# Designing a minibinder against a DUF6894 protein

An exposed β-strand edge offers backbone hydrogen bonds, but any well-placed strand can make those, so recognition also depends on the side chains around them. On this DUF6894 domain-containing protein from Hyphomicrobiales, such an edge lies beside a helix that mixes nonpolar and charged residues. A binder must cover the former while accommodating the latter. All structures and binding outcomes here are computed predictions, and none was measured experimentally.

Target sequence: MPRYYFNIDDGRRLLRDEDGTEFATEEAMRADASRLLPEIARDEIRGEGTRELSLAVRDEAGRDVFAARLAFTAEGPAPSDPSG

Starting 63-residue binder: MRRRRRRRRLRLVLTISDGGEVVGVVRLIREKDDDDLDEVEFEELRRDAFDEIIELVEEYLER

Here is the predicted structure of the unmutated complex.
């Protein structure tokens, strides 16, 4: 079974995957990988500001086979007329 | 009722690349007047936006 390594960068540190995960097919890997960043963000991003998550997936030969980037910005009220 | 110019915005951009080429971009923008938005409503808006992104990804995968 092919094994893939999921490396996630959350803007503060790179989380290296040294163990890897086996998938029955490349298609199964891509399905999981495509949902990963939005699922992480839903659970972990809070408040206002800008966040970015990055995913890089490599195979056993070290080749980049999939990548994703999720950028999120939450802004408060537009400053067109400050409360007086 | 009075007109207001105050708004809150959420912007999400998910970019998916396969073999070094961008194969998908999902962009979601939500806007809401800020007058009555509390923390619970803001969290709901944020969670709804991410759930929508996940649904769009699921539709893409089923193609």

The binder's first strand paired with target A67 through E75, while its helix lay along target S34 through R42. Each variant was compared with the baseline, the best design up to that point. Substitutions always refer to the binder, and target residues are marked as such.

## R8L+G19R+F42Y

Strand residue R8 formed a salt bridge with target E48 and touched target G76. Loop residue G19 grazed target V65, and helix residue F42 rested on target A74. Predicted affinity increased, and this variant became the baseline.

L8 gave up the bridge, but R19 lay against target V65, Y42 covered target G76 and P77, and binder E43 paired with target R46. Better coverage at both ends of the strand may explain the gain.

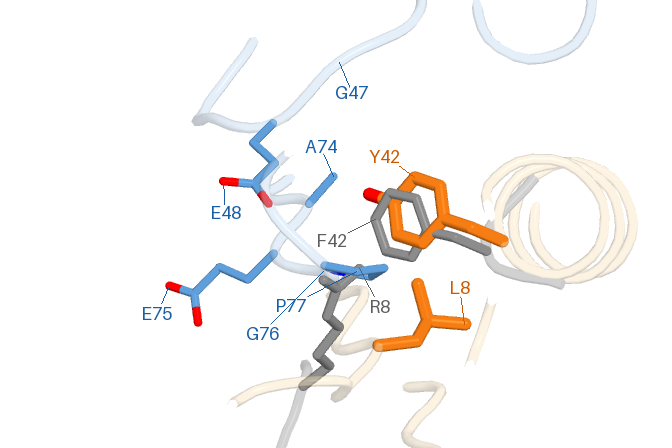
F42Y and R8L near target E48, A74, G76 and P77, with old side chains gray, new ones orange and target residues blue. In every panel, a dashed line is a polar contact in that particular model; the text counts only contacts that most of the models share.

## L10V+L37M

L10, in the strand, contacted target A74, and L37, in a loop, contacted target P77. The variant was predicted to bind more weakly. V10 only brushed the target and M37 made no lasting contact, suggesting that the shorter valine and more flexible methionine filled these spaces less well.

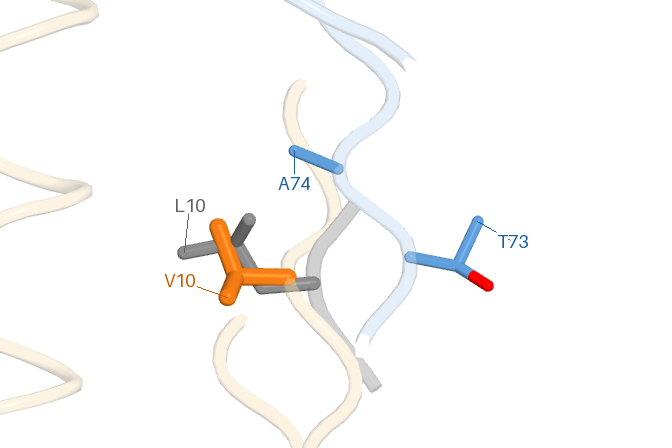
L10V beside target T73 and A74.

## L10I+S17Y+R46K

L10 touched target A74. The S17 backbone paired with target A67, and R46, in the binder helix, hydrogen-bonded to the target I45 backbone. Predicted affinity was essentially unchanged, so the baseline stayed.

Y17 added side-chain contact with target A67 and K46 reached target G47 and F72, while I10 made only glancing contact. Gains and losses may have cancelled.

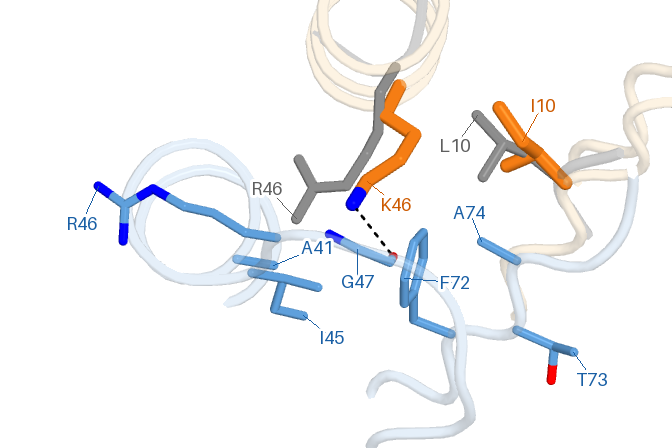
R46K and L10I near target I45, G47, F72 and A74.

## R11Q+L12Y+L37M

In the strand, R11 made backbone hydrogen bonds with target T73 and L12 sat against target F72. L37 touched target P77. The combination was inferior by the score.

All three contacts survived, although binder E43 lost its bridge to target R46. Tyrosine's hydroxyl may suit the nonpolar surroundings poorly, but the contacts gave no clear explanation.

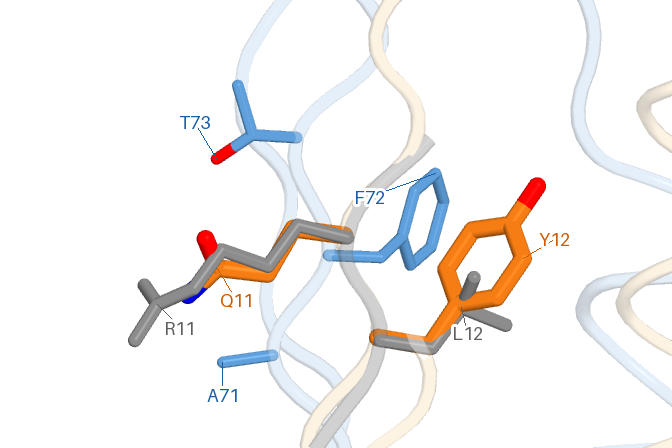
R11Q and L12Y beside target A71, F72 and T73.

## L14G+R46N

L14, in mid-strand, leaned on target L70, and binder R46 bonded to the target I45 backbone. These substitutions were expected to reduce affinity sharply, and no reliable complex emerged. Glycine removes a nonpolar side chain and favors strands poorly, while asparagine lacks arginine's reach. Either could have contributed.

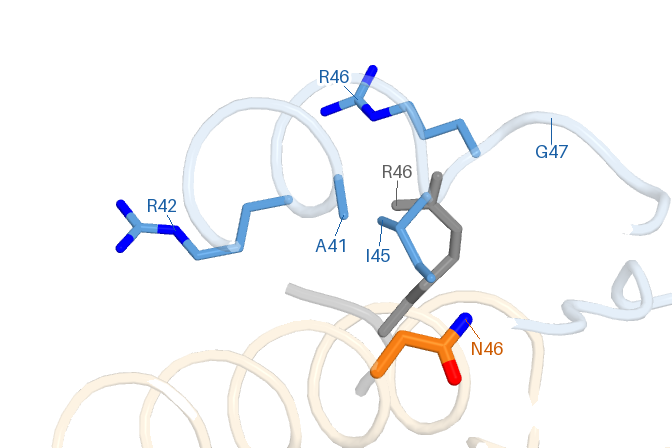
R46N near target R42, I45 and R46.

## R46Q+I54V

Binder R46 bonded to the target I45 backbone, while I54 spanned R35, P38 and E39 on the target helix. Predicted affinity decreased. Q46 bonded to target G47 instead, and V54 kept only target P38, so the smaller side chain probably left the helices less well fitted.

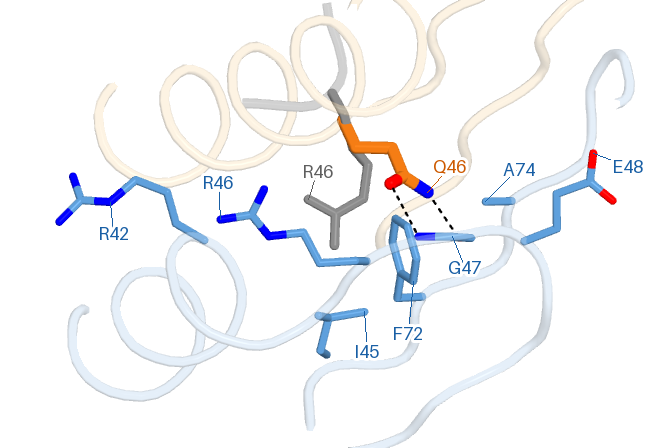
R46Q near target I45, R46 and G47.

## R7K+E43I

Loop residue R7 skimmed target E75 through P77, and helix residue E43 formed a salt bridge with target R46. The variant was predicted to bind far more weakly and could not be placed with confidence. Lysine preserved the charge, so replacing an acid with a hydrophobe near a target arginine was the likelier cause.

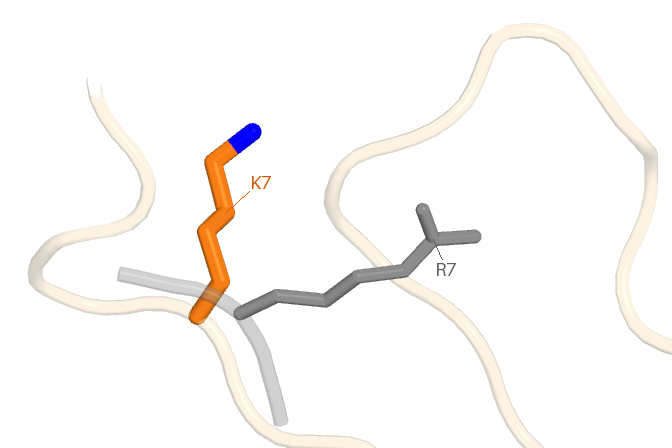
R7K, with no target residue close enough to be drawn.

## L8Y+R9K+T15V

Along the strand, L8 grazed target E75 and G76, R9 paired with and lay against target E75, and T15 paired with target R69. The variant was about level with the baseline by the score and was not kept.

Backbone pairing, which needs no particular side chain, persisted, and Y8 remained peripheral. Binder E43 lost its bridge while binder R47 gained one with target D43, so the former seemed dispensable here.

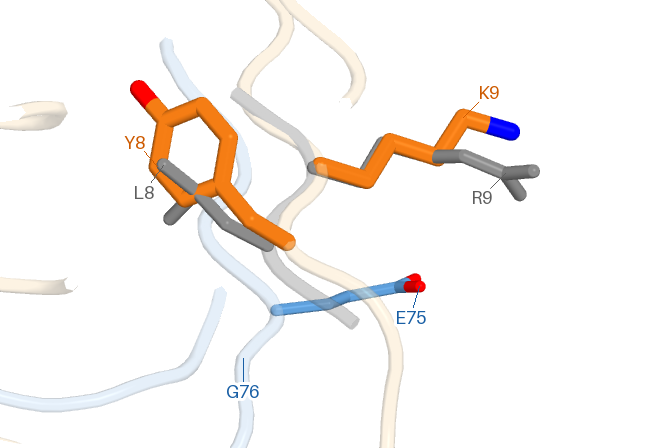
R9K and L8Y beside target E75 and G76.

## V13K+L14A

V13 paired through its backbone with target A71, and L14 contacted target L70. Predicted affinity fell steeply. K13 kept the pairing, but A14 hardly reached the target. Lost nonpolar burial was a plausible cause, though lysine is also a poorer strand former than valine.

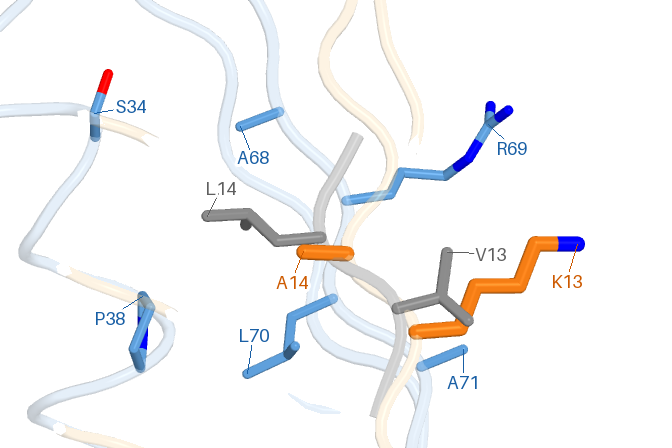
V13K and L14A near target P38, L70 and A71.

## L10M+L14I+E43V

L10 and L14 contacted target A74 and L70, respectively, and E43 bridged to target R46. This variant was far inferior by the score.

The binder shifted: M10 moved to target F72, V43 made no lasting contact, and binder L37 and Y42 left target P77. I14 still touched target L70, so nonpolar contact there was evidently not sufficient.

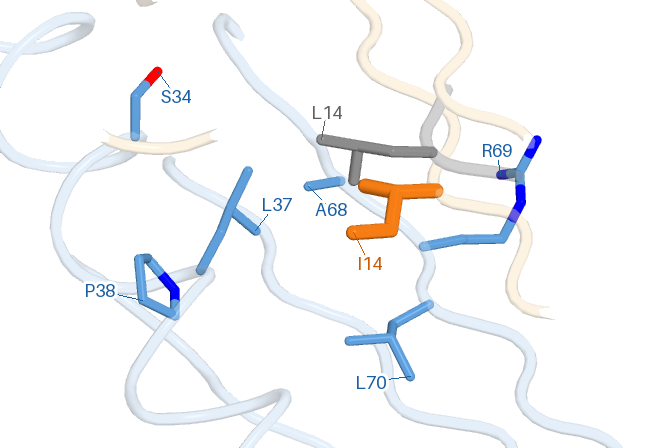
L14I near target P38, A68 and L70.

## L8F+L10Q

L8 brushed target E75 and G76, and L10 rested on target A74. The pair was expected to reduce affinity. F8 stayed marginal and Q10 turned to target F72. Placing a polar amide against an aromatic ring may have cost more than binder R46 recovered through new contacts with target G47 and F72.

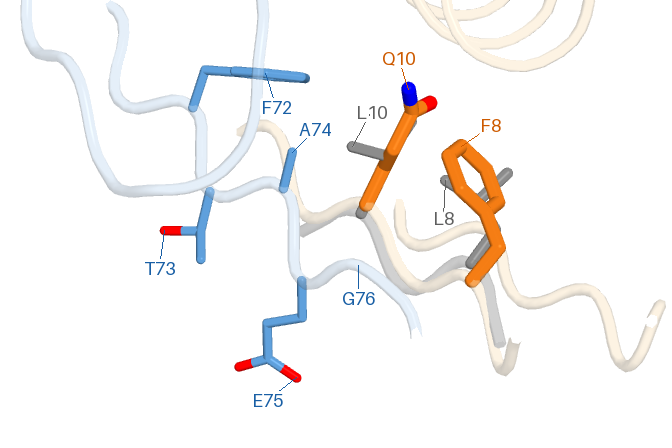
L10Q and L8F along target F72 through G76.

## R11I+E43R+D51E

R11 paired with target T73, while E43 and D51 in the binder helix formed salt bridges with target R46 and R42, respectively. Predicted affinity dropped greatly, with no dependable binding arrangement. Charge reversal at 43 could have caused repulsion from the target's arginines, although it was not tested alone.

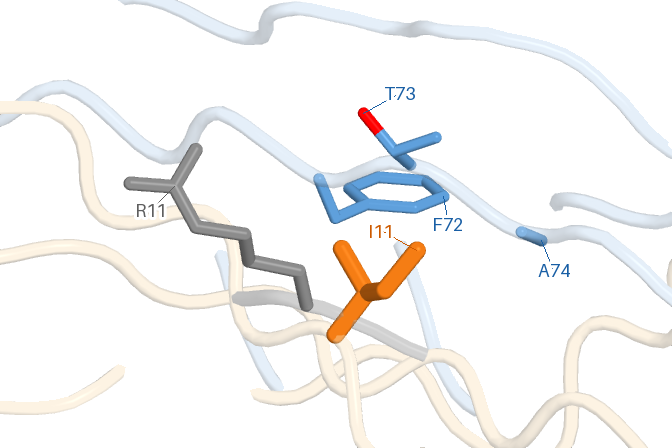
R11I near target F72, T73 and A74, with the variant laid onto the earlier design's pose.

## Y42G+V57A

Y42 covered target G76 and P77, and V57, farther along the binder helix, touched target S34. The variant was predicted to bind more weakly. Neither smaller residue held a contact, and binder L61 left target A31. Glycine may also have loosened the helix.

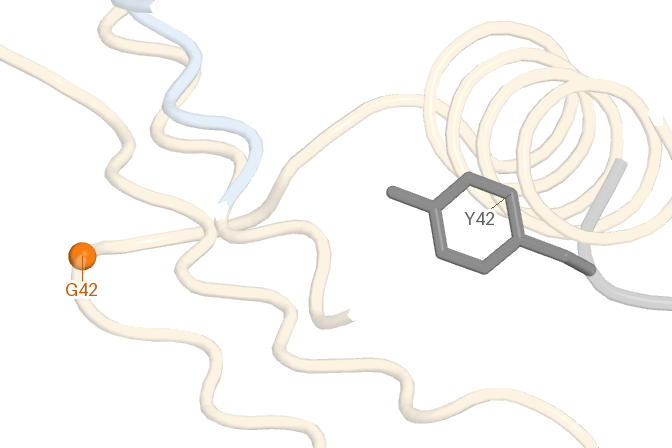
Y42G, with the old binder laid onto the new pose and no target residue close enough to be drawn.

## L37F+F50W+V57W

L37 touched target P77, helix residue F50 nestled among target A41, R42 and F72, and V57 met target S34. These substitutions were expected to reduce affinity greatly.

W50 exchanged target F72 for I45, W57 hydrogen-bonded to target S34 and reached F66, and F37 lost contact. Binder R47, I54 and E58 each shed a contact, suggesting that the larger rings disturbed the fit between helices.

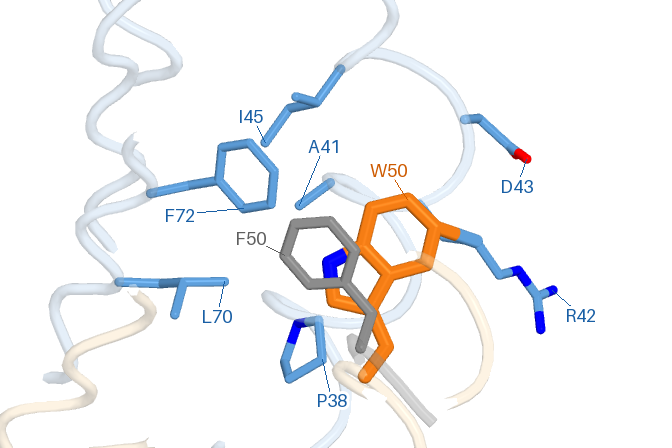
F50W among target A41, R42, I45 and F72.

## R6F+S17Y

Loop residue R6 lay against target P77, and S17 paired with target A67 through its backbone. The variant was predicted to bind more tightly and became the baseline.

F6 took over the contact with target P77, which binder L37 and Y42 left, and Y17 added side-chain contact with target A67. Binder R47 bridged to target D43. Aromatic rings suit proline and alanine surfaces, but neither substitution was isolated, and S17Y had earlier appeared in a neutral combination.

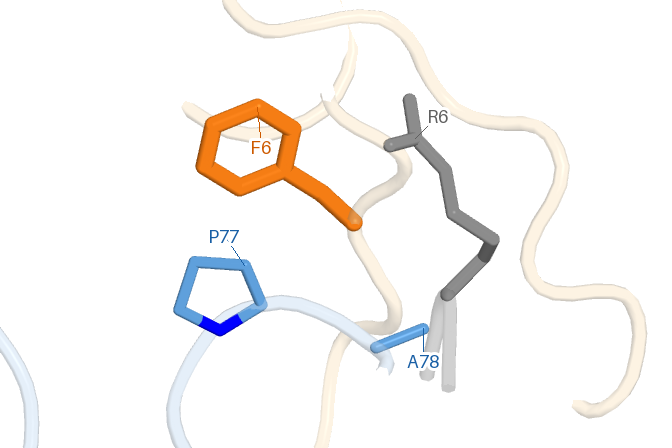
R6F beside target P77 and A78, with the old binder laid onto the new pose.

## T15E+L37I

T15 paired with target R69, while L37 now had no stable target contact. Predicted affinity decreased, even though E15 added a salt bridge to target R69 and I37 stayed clear of the target. An exposed ion pair may not have repaid the loss of strand-favoring threonine.

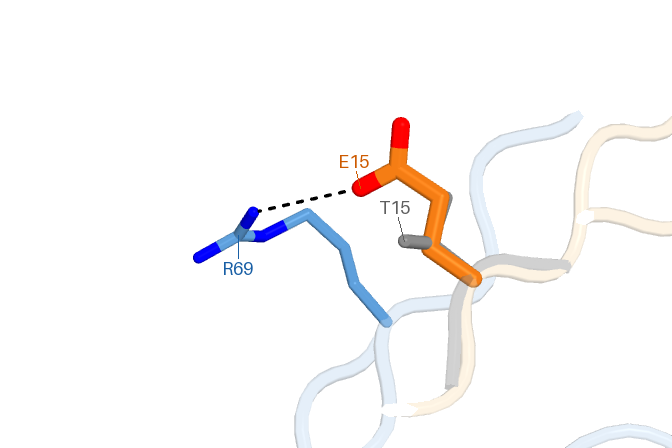
T15E beside target R69.

## D36K+R46K+I54N

Loop residue D36 lay off the interface. Binder R46 bonded to the backbone of target A41, R42 and I45, and I54 spanned target R35, P38 and E39. The result was inferior by the score.

K36 made no lasting contact, K46 kept only target I45, and N54 scarcely reached target P38. Since R46K had appeared in a neutral variant, lost nonpolar bulk at 54 was a reasonable suspect, though arginine's bonding was more extensive in this baseline.

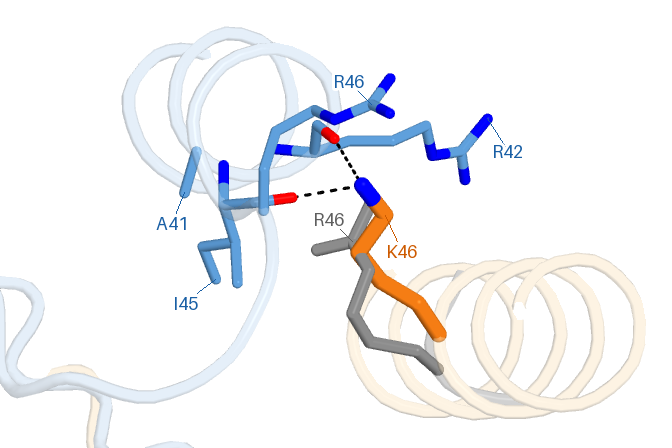
R46K near target A41, R42, I45 and R46.

## L10I+I29V

L10 contacted target A74, while I29, in the second strand, had no stable target contact. The variant was predicted to bind much more weakly.

I10 moved to target F72, and binder R9 lost its bridge to target E75. L10I had been tolerated in another combination, so the new background or an internal effect of V29 may have mattered. The contacts did not explain so large a loss.

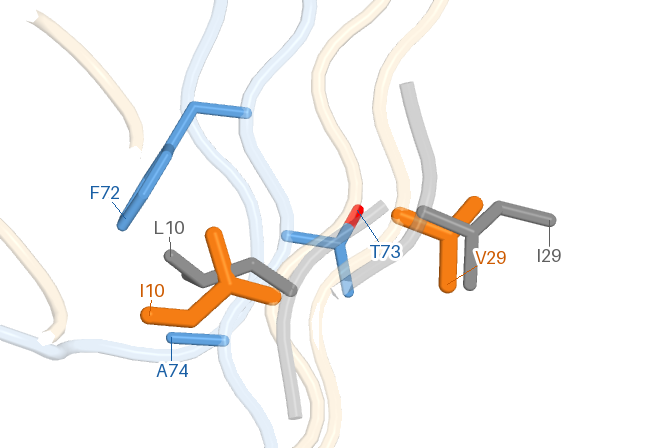
L10I and I29V, with target F72, T73 and A74.

## I16V+R19T

Strand residue I16 contacted target F66. R19 lay against target V65 and bridged to target E26, despite the like charge of nearby target R30. Predicted affinity decreased sharply. V16 still touched target F66, but T19 only grazed target D64, pointing to the loss of arginine's reach and charge as the likelier cause.

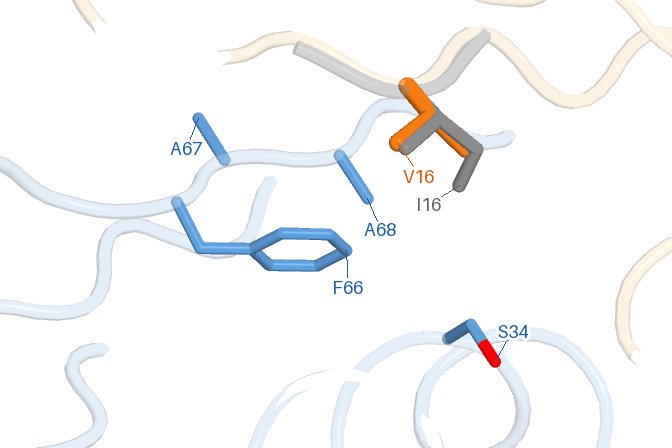
I16V near target S34, F66 and A68.

## The final design and what this target wants

The best design carried R6F+R8L+S17Y+G19R+F42Y. It was far superior to the start by the score, and its interface was predicted with confidence.

Final binder: MRRRRFRLRLRLVLTIYDRGEVVGVVRLIREKDDDDLDEVEYEELRRDAFDEIIELVEEYLER

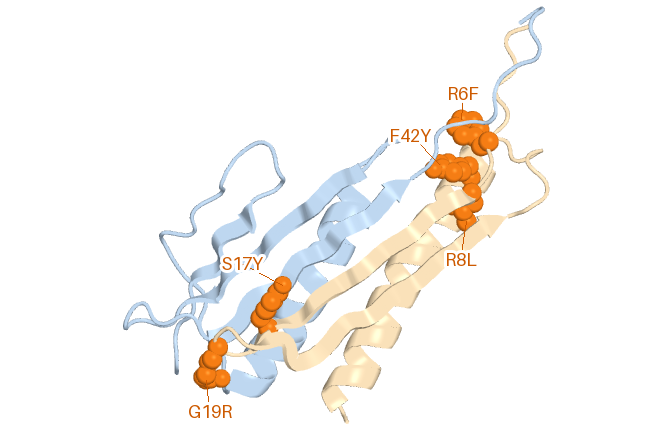
The whole final complex, with the target pale blue, the binder pale orange and side chains that differ from the start as orange spheres.

Because substitutions came in groups, preferences at single positions remain inferences. The predictions favor a strand whose positions 9, 11, 13, 15 and 17 pair with the target backbone, with nonpolar L10, L12, L14 and I16 facing target A74, F72, L70 and F66. Leucine at 14 looked especially important, since every variant replacing it fared much worse. At the strand's ends, they favor aromatic F6 and Y17 against target P77 and A67, and a long, basic R19 reaching target V65 and E26.

In the binder helix, the predictions favor F50, I53, I54 and V57 as a fitted nonpolar face. Around it, acidic E43, D51 and E58 meet target R46, R42 and R35, while binder R46 and R47 bond to the target backbone. Every variant replacing E43 also fared much worse, although its salt bridge was not always needed.

The predictions argue against shrinking the nonpolar contact residues or making them polar, crowding the helix with tryptophan, removing the acid at 43, and assuming that an extra salt bridge will improve the design.